Changes to a minibinder against archaeal ribosomal protein uL6

The target is large ribosomal subunit protein uL6 from Archaea.

Target sequence: MAKIDVIDKEVKIPEGVSLKLKDNVLTVKGPKGELKRRFYHSRITFSLEKGVLRVHCDNPNRTEMGLAGTWAAHVRNMCRGVTEGFHYQMKIIFSHFPIKTSGKGSELVVENFLGERHPRKAKILEGVTAKISGDVINLEGIDKEKVGQTAANIEKATVIKNYDTRVFRDGIYLVSRGD

Starting binder: QNLEEMVKDFKDYEDMRFAFIRLFAYIQDQYRAGNISREEMLQLRRKYYRKFEREREVMDRQQ

The two are predicted to dock like this:
Amino acid sequence: MAKIDVIDKEVKIPEGVSLKLKDNVLTVKGPKGELKRRFYHSRITFSLEKGVLRVHCDNPNRTEMGLAGTWAAHVRNMCRGVTEGFHYQMKIIFSHFPIKTSGKGSELVVENFLGERHPRKAKILEGVTAKISGDVINLEGIDKEKVGQTAANIEKATVIKNYDTRVFRDGIYLVSRGD
Amino acid sequence: QNLEEMVKDFKDYEDMRFAFIRLFAYIQDQYRAGNISREEMLQLRRKYYRKFEREREVMDRQQ
């Protein structure tokens, strides 16, 4: 029996969003700003029709099927980013050593983590805003990948080495993606 | 007092820090085993965190 002969993923363009494709770079503009992303594969194409972007591949292999889905998801996220934005929430957890967190330029600074003398630091990616309120850190931005990577940077900065995490659960953890 | 013996005679900052980490883990284990009440655990945590702060301050002045 033949496998899937064609994949044709549809992405509906929200009201207030415009898309432009030039030189394999998709530009997505909306009320909150603009995002650009390069999409290239010799066998996968975009087409932009009235209010719809389509991701197309003839006779896709397994990798191409996965990539087409990923492209469609990226476009949906870009559209959501420039309209609603992304709002991630992280929770500061400590047992015995009160953690002090602050923003300093393009870094989140975590002091007194497990009593350590030197602060731990996490890069806050461009376009991402970190707002600290008590034991909660709110990450906001229009680029889902940058917001997510910033959350990952913060989690990685507070990884406990050489201890069982079931005993020491101190850290800063992503608890909501706003969905 | 076994707890005081756990947090004395430090070689350096990291030695002191690990001693307090072990002490806090011990206090929590005693609570989980039912050997101390929640209130006793919290009182011990507060007491030894203040001691940690004093030791840290002493070591910071040696720089």

All structures and outcomes here were computed, and none was checked by experiment.

1. With I21M and A25S, both in the binder's first helix, predicted binding was improved. M21 kept isoleucine's contacts with target F97, Y163 and F168, reached L114 too, and hydrogen-bonded to Y163 through the backbone. S25 only grazed the target, where alanine had rested against F168. Flexible methionine may have fitted this hydrophobic patch better, though neither change was tested alone. Both were kept.

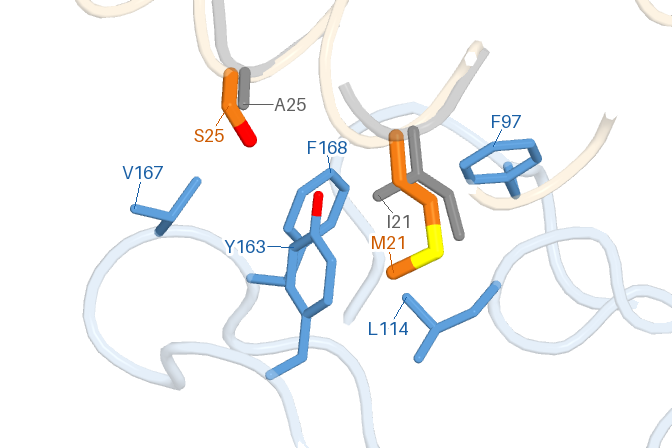
I21M and A25S near target F97, L114, Y163, V167 and F168, with old side chains gray, new ones orange and target residues blue. These views use one predicted model apiece and draw its polar contacts as dashes; only those that persist from model to model count as bonds in the text.

2. Y13W and F18M, also in the first helix, left predicted binding essentially unchanged. Like tyrosine, W13 hydrogen-bonded to the target's G115 backbone and lay against R117, while M18 took over phenylalanine's contact with Y163. The replacements apparently did much the same jobs, and neither was adopted.

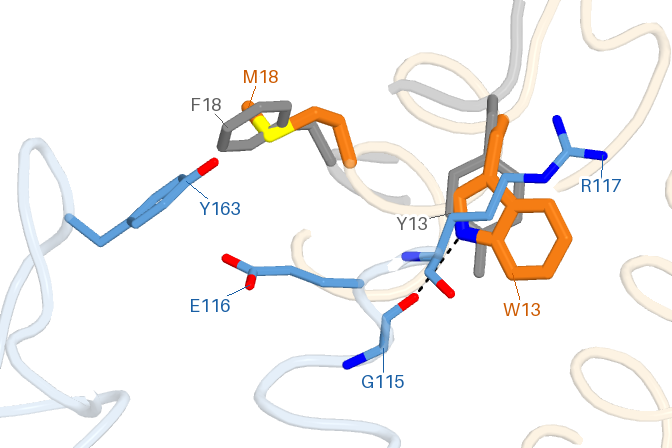
Y13W and F18M with target G115, E116, R117 and Y163.

3. F18H alone ranked better and became the best design so far. Histidine preserved the contact with target Y163 and added a hydrogen bond to it, which phenylalanine's side chain cannot form. A polar ring plausibly suits a tyrosine partner. Further along the helix, binder Q28 met V167 and R32 bonded to the R166 backbone, which may also have helped.

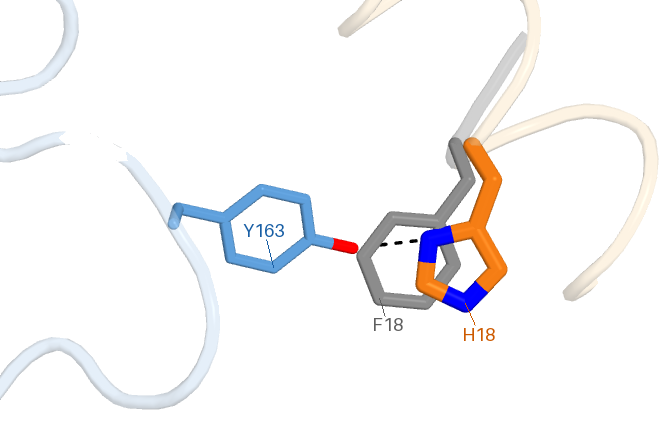
F18H beside target Y163.

4. R17Y, with F52I in the second helix, ranked far lower, and no reliable complex was predicted. R17 had hydrogen-bonded to the target's L114 backbone and lain along G115 and E116, while F52 had touched F97 and G115. Disturbing both helices' hold on this loop may have been too much, but the changes could not be judged separately.

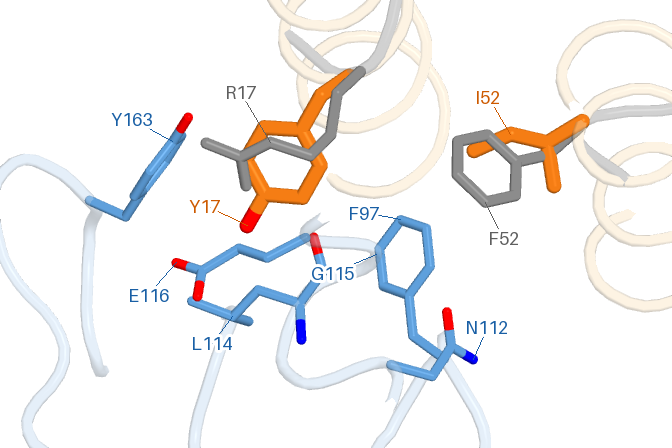
R17Y and F52I laid onto the earlier pose, with target F97, N112, L114, G115, E116 and Y163.

5. The predicted effect of Y13L and Q63E was strongly negative. Leucine still touched target R117 but had no polar group to maintain the hydrogen bond to the G115 backbone. Position 63, at the binder's tip, made no lasting target contact in either form, so Y13L was the likelier cause.

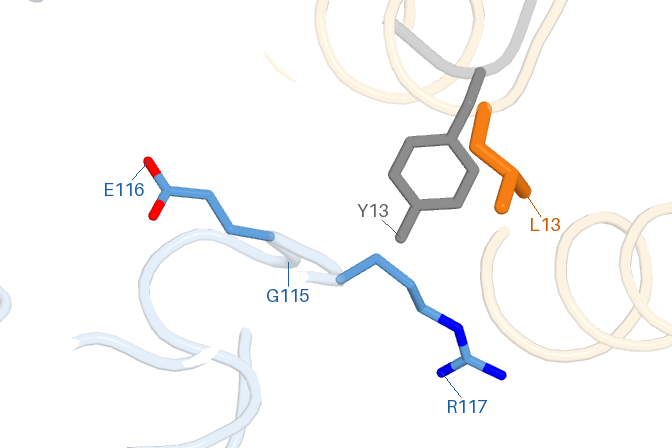
Y13L with target G115, E116 and R117.

6. Y13R was far inferior by the score. The G115 hydrogen bond disappeared, and a positive charge replaced the ring that had lain against target R117. Binder R56 also ended up near R117, so repulsion probably compounded the loss.

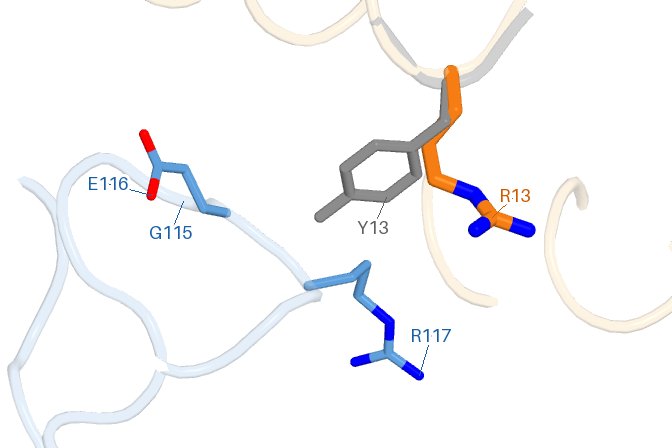
Y13R with target G115, E116 and R117.

7. F24K, in the first helix, reduced predicted binding. Phenylalanine had nestled against target H96, F97 and F168. Lysine kept F168, reached V167 and hydrogen-bonded to S95, but left H96 and F97, and binder Y49 lost touch with P98. The new bond presumably did not repay the cost of placing a charge among aromatic rings.

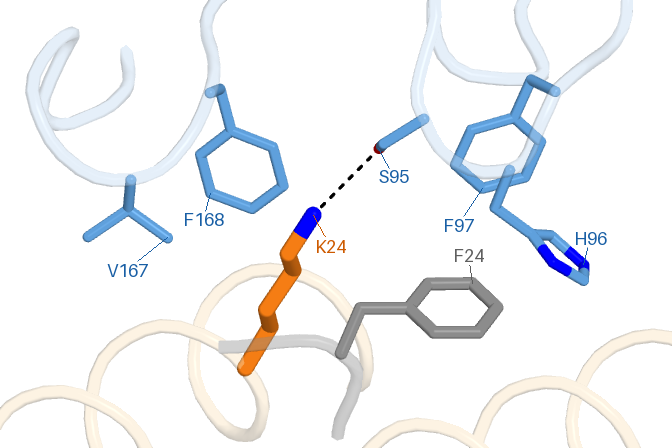
F24K with target S95, H96, F97, V167 and F168.

8. Combining R17E with F24M ranked far worse and yielded no trustworthy pose. Glutamate cannot donate arginine's hydrogen bond to the target's L114 backbone, and it would put a negative charge near E116. That seemed more disruptive than exchanging one hydrophobic residue for another at position 24, though neither change was isolated.

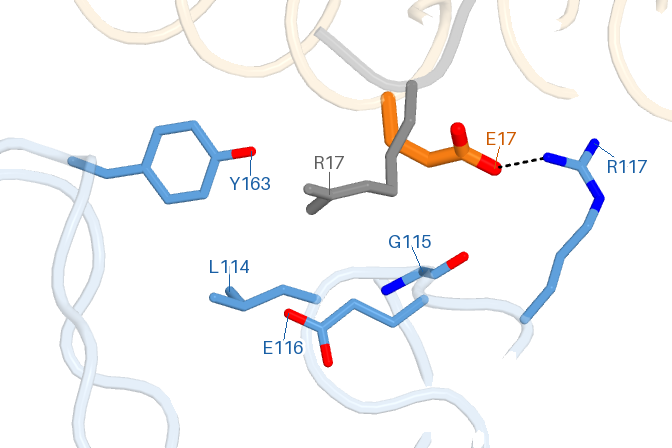
R17E with target L114, G115, E116, R117 and Y163.

9. For Y13W plus Y49H, predicted binding was sharply reduced. W13 again held the G115 hydrogen bond. In the second helix, Y49 had lain against target F97 and P98 and bonded to N112; the shorter histidine kept P98 but bonded to the H96 backbone instead. Binder Q28 and R32 also lost their contacts. Since Y13W had been tolerated in variant 2, suspicion fell on Y49H.

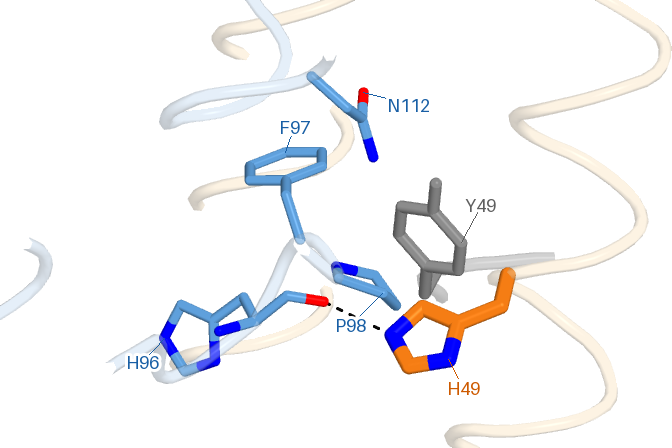
Y49H with target H96, F97, P98 and N112.

10. F24V ranked about level with the best design so far and was not kept. Valine gave up target F97 but still touched H96 and F168. Taken with the lysine result, this suggested that nonpolar character mattered more here than an aromatic ring.

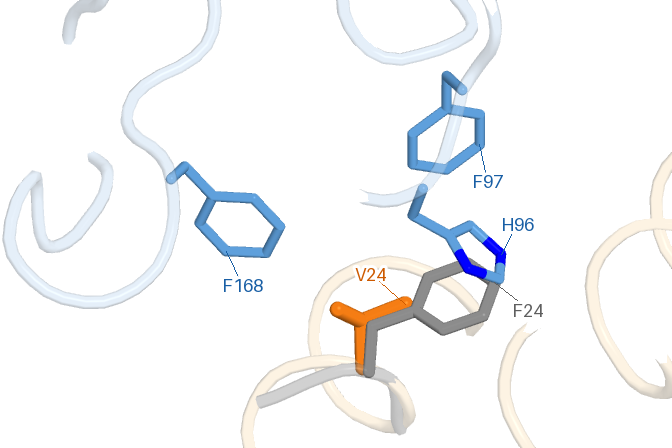
F24V with target H96, F97 and F168.

11. Two changes in the second helix, R45E and R56M, had a large negative predicted effect. E45 retained the contact with target H96 and even added a hydrogen bond. M56, however, lost arginine's hydrogen bond to N112 and merely brushed R117, while binder F52 came away from G115. The contacts pointed toward R56M, without clearing R45E.

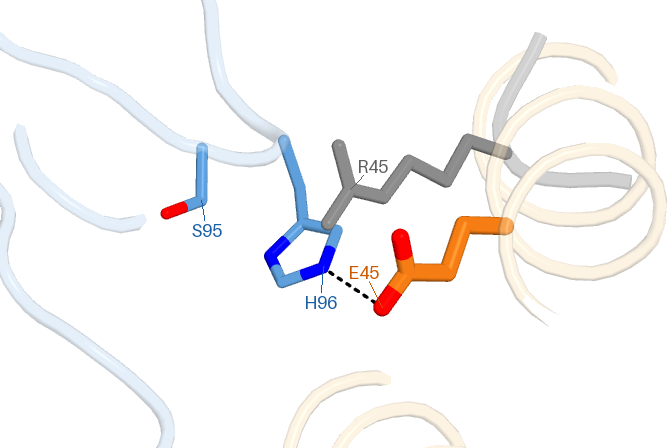
R45E with target S95 and H96.

12. The variant carrying S25I and Y49Q ranked much lower. Isoleucine made fuller contact with target V167 and F168 than serine had. Q49, much like histidine before it, bonded to the H96 backbone and gave up F97 and N112, and binder Q28 and R32 again lost their contacts. The recurring pattern suggested that tyrosine's ring and reach mattered, although both replacements came with a second change.

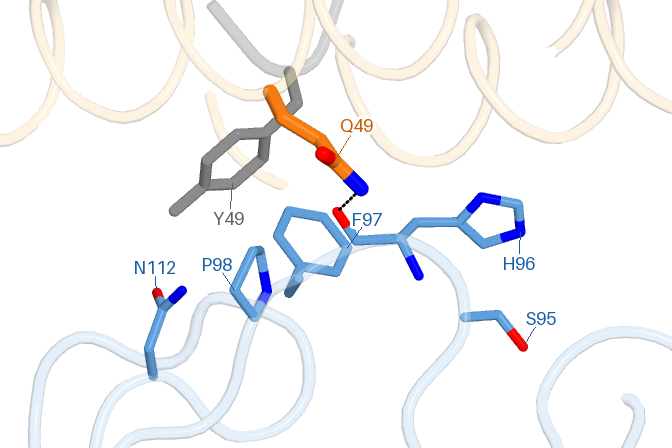
Y49Q with target S95, H96, F97, P98 and N112.

13. Y13M by itself was markedly inferior by the score. Methionine lost the hydrogen bond to the target's G115 backbone and only skimmed R117. Alongside leucine, arginine and tryptophan, it suggested that this position needed an aromatic ring able to donate a hydrogen bond.

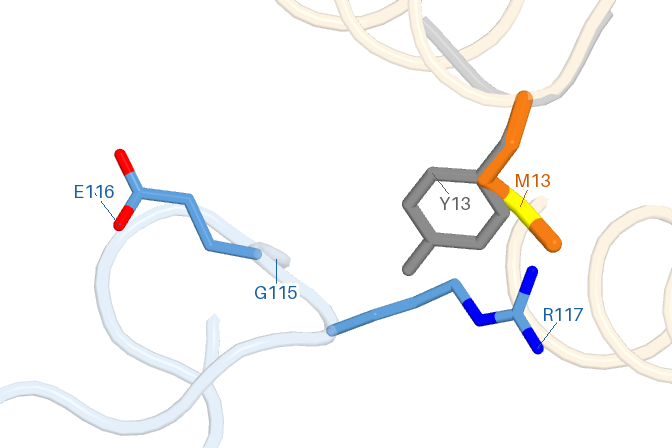
Y13M with target G115, E116 and R117.

14. S25R together with R45T ranked higher, and both entered the best design so far. Where serine had hardly reached the target, R25 stretched along V167 and F168 and formed a salt bridge with D164, despite the positive R166 nearby. T45 kept the H96 contact with a much smaller side chain. The salt bridge was a plausible source of the gain, but the pair was never separated.

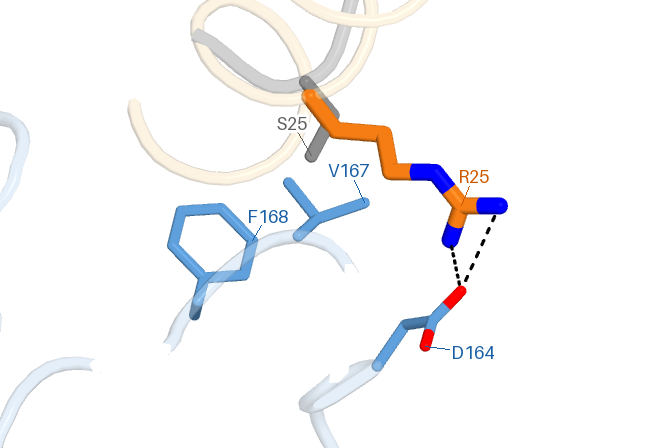
S25R with target D164, V167 and F168.

15. Predicted binding was greatly reduced by R32K and F52Y. Lysine lost arginine's hydrogen bond to the target's R166 backbone and found no stable partner, and binder R25 lost its salt bridge to D164. Y52 stayed against F97 and gained hydrogen bonds to N112 and the G115 backbone. Those bonds may have failed to offset the loosened first helix, or the hydroxyl may itself have shifted the fit.

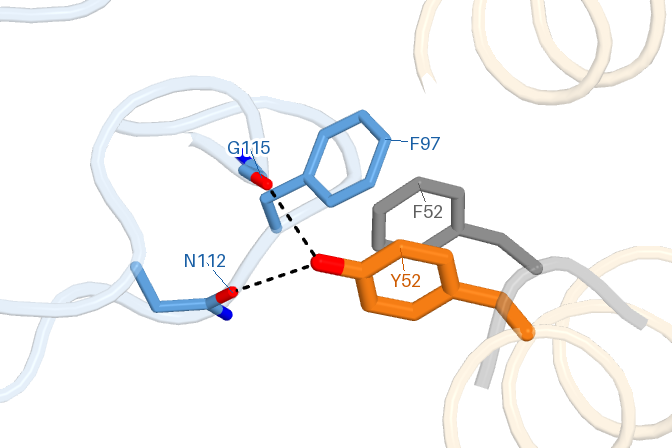
F52Y with target F97, N112 and G115.

16. Y13M paired with R17S ranked far worse, with no dependable binding pose. The pair removed the side chains that had bonded to the target backbone at G115 and L114, and serine was probably too short to stand in for arginine. Y13M had already been costly alone, so the share due to R17S was unclear.

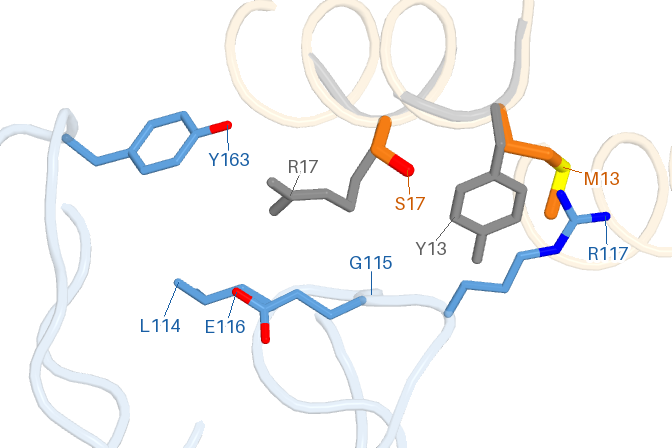
R17S and Y13M laid onto the earlier pose, with target L114, G115, E116, R117 and Y163.

17. With M21E and F52I, the predicted effect was heavily negative, and the complex could not be modelled with confidence. Glutamate would bring a charge into the patch of target F97, L114, Y163 and F168 that methionine had filled. Isoleucine also removed the ring that had lain against F97 and G115, so either change could have been responsible.

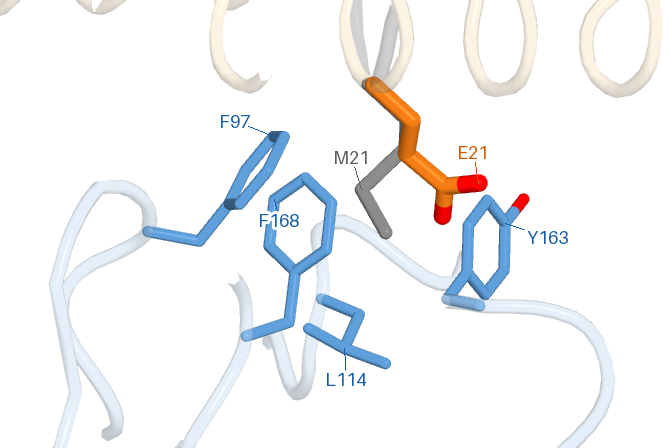
M21E laid onto the earlier pose, with target F97, L114, Y163 and F168.

The best design overall was variant 14, which carried F18H, I21M, A25R (by way of serine) and R45T. It ranked far better than the starting binder, and its interface was predicted with confidence.

Final binder: QNLEEMVKDFKDYEDMRHAFMRLFRYIQDQYRAGNISREEMLQLTRKYYRKFEREREVMDRQQ

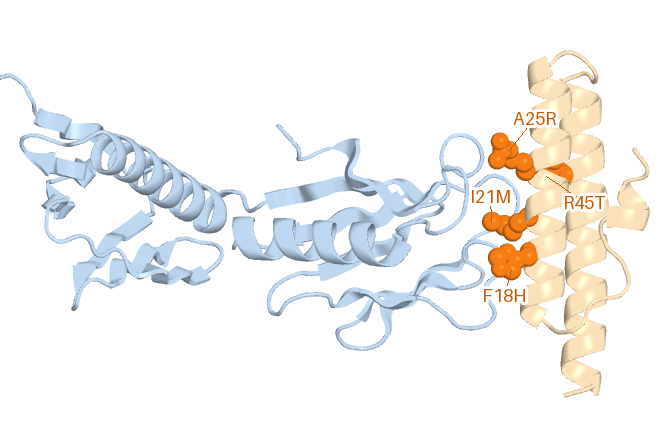
The whole final complex, with the target pale blue, the binder pale orange and side chains that differ from the start as orange spheres.

Against this target, the predictions favored a nonpolar center surrounded by hydrogen bonds to the target's loops. At the center, binder M21 and a hydrophobic residue at 24, either phenylalanine or valine, covered the patch around target F168, while Y49 and F52 met F97 from the second helix. Along target L114 to R117, position 13 favored an aromatic hydrogen-bond donor, tyrosine or tryptophan, and R17 supplied another backbone bond. Binder Y49 and R56 bonded to target N112, and D60 paired with R117. On the other side, the favored design used a polar ring, H18, against target Y163, a long positive side chain, R25, to reach D164, and R32 to hold the R166 backbone. Threonine sufficed at 45.

The predictions disfavored leucine, methionine or arginine at binder position 13, and charged residues at 24 and probably 21. Every variant that replaced R17, R32, Y49, F52 or R56 also ranked far lower, so these looked worth keeping, although that evidence came entirely from paired changes. An added hydrogen bond was generally not enough when established contacts were lost along with it.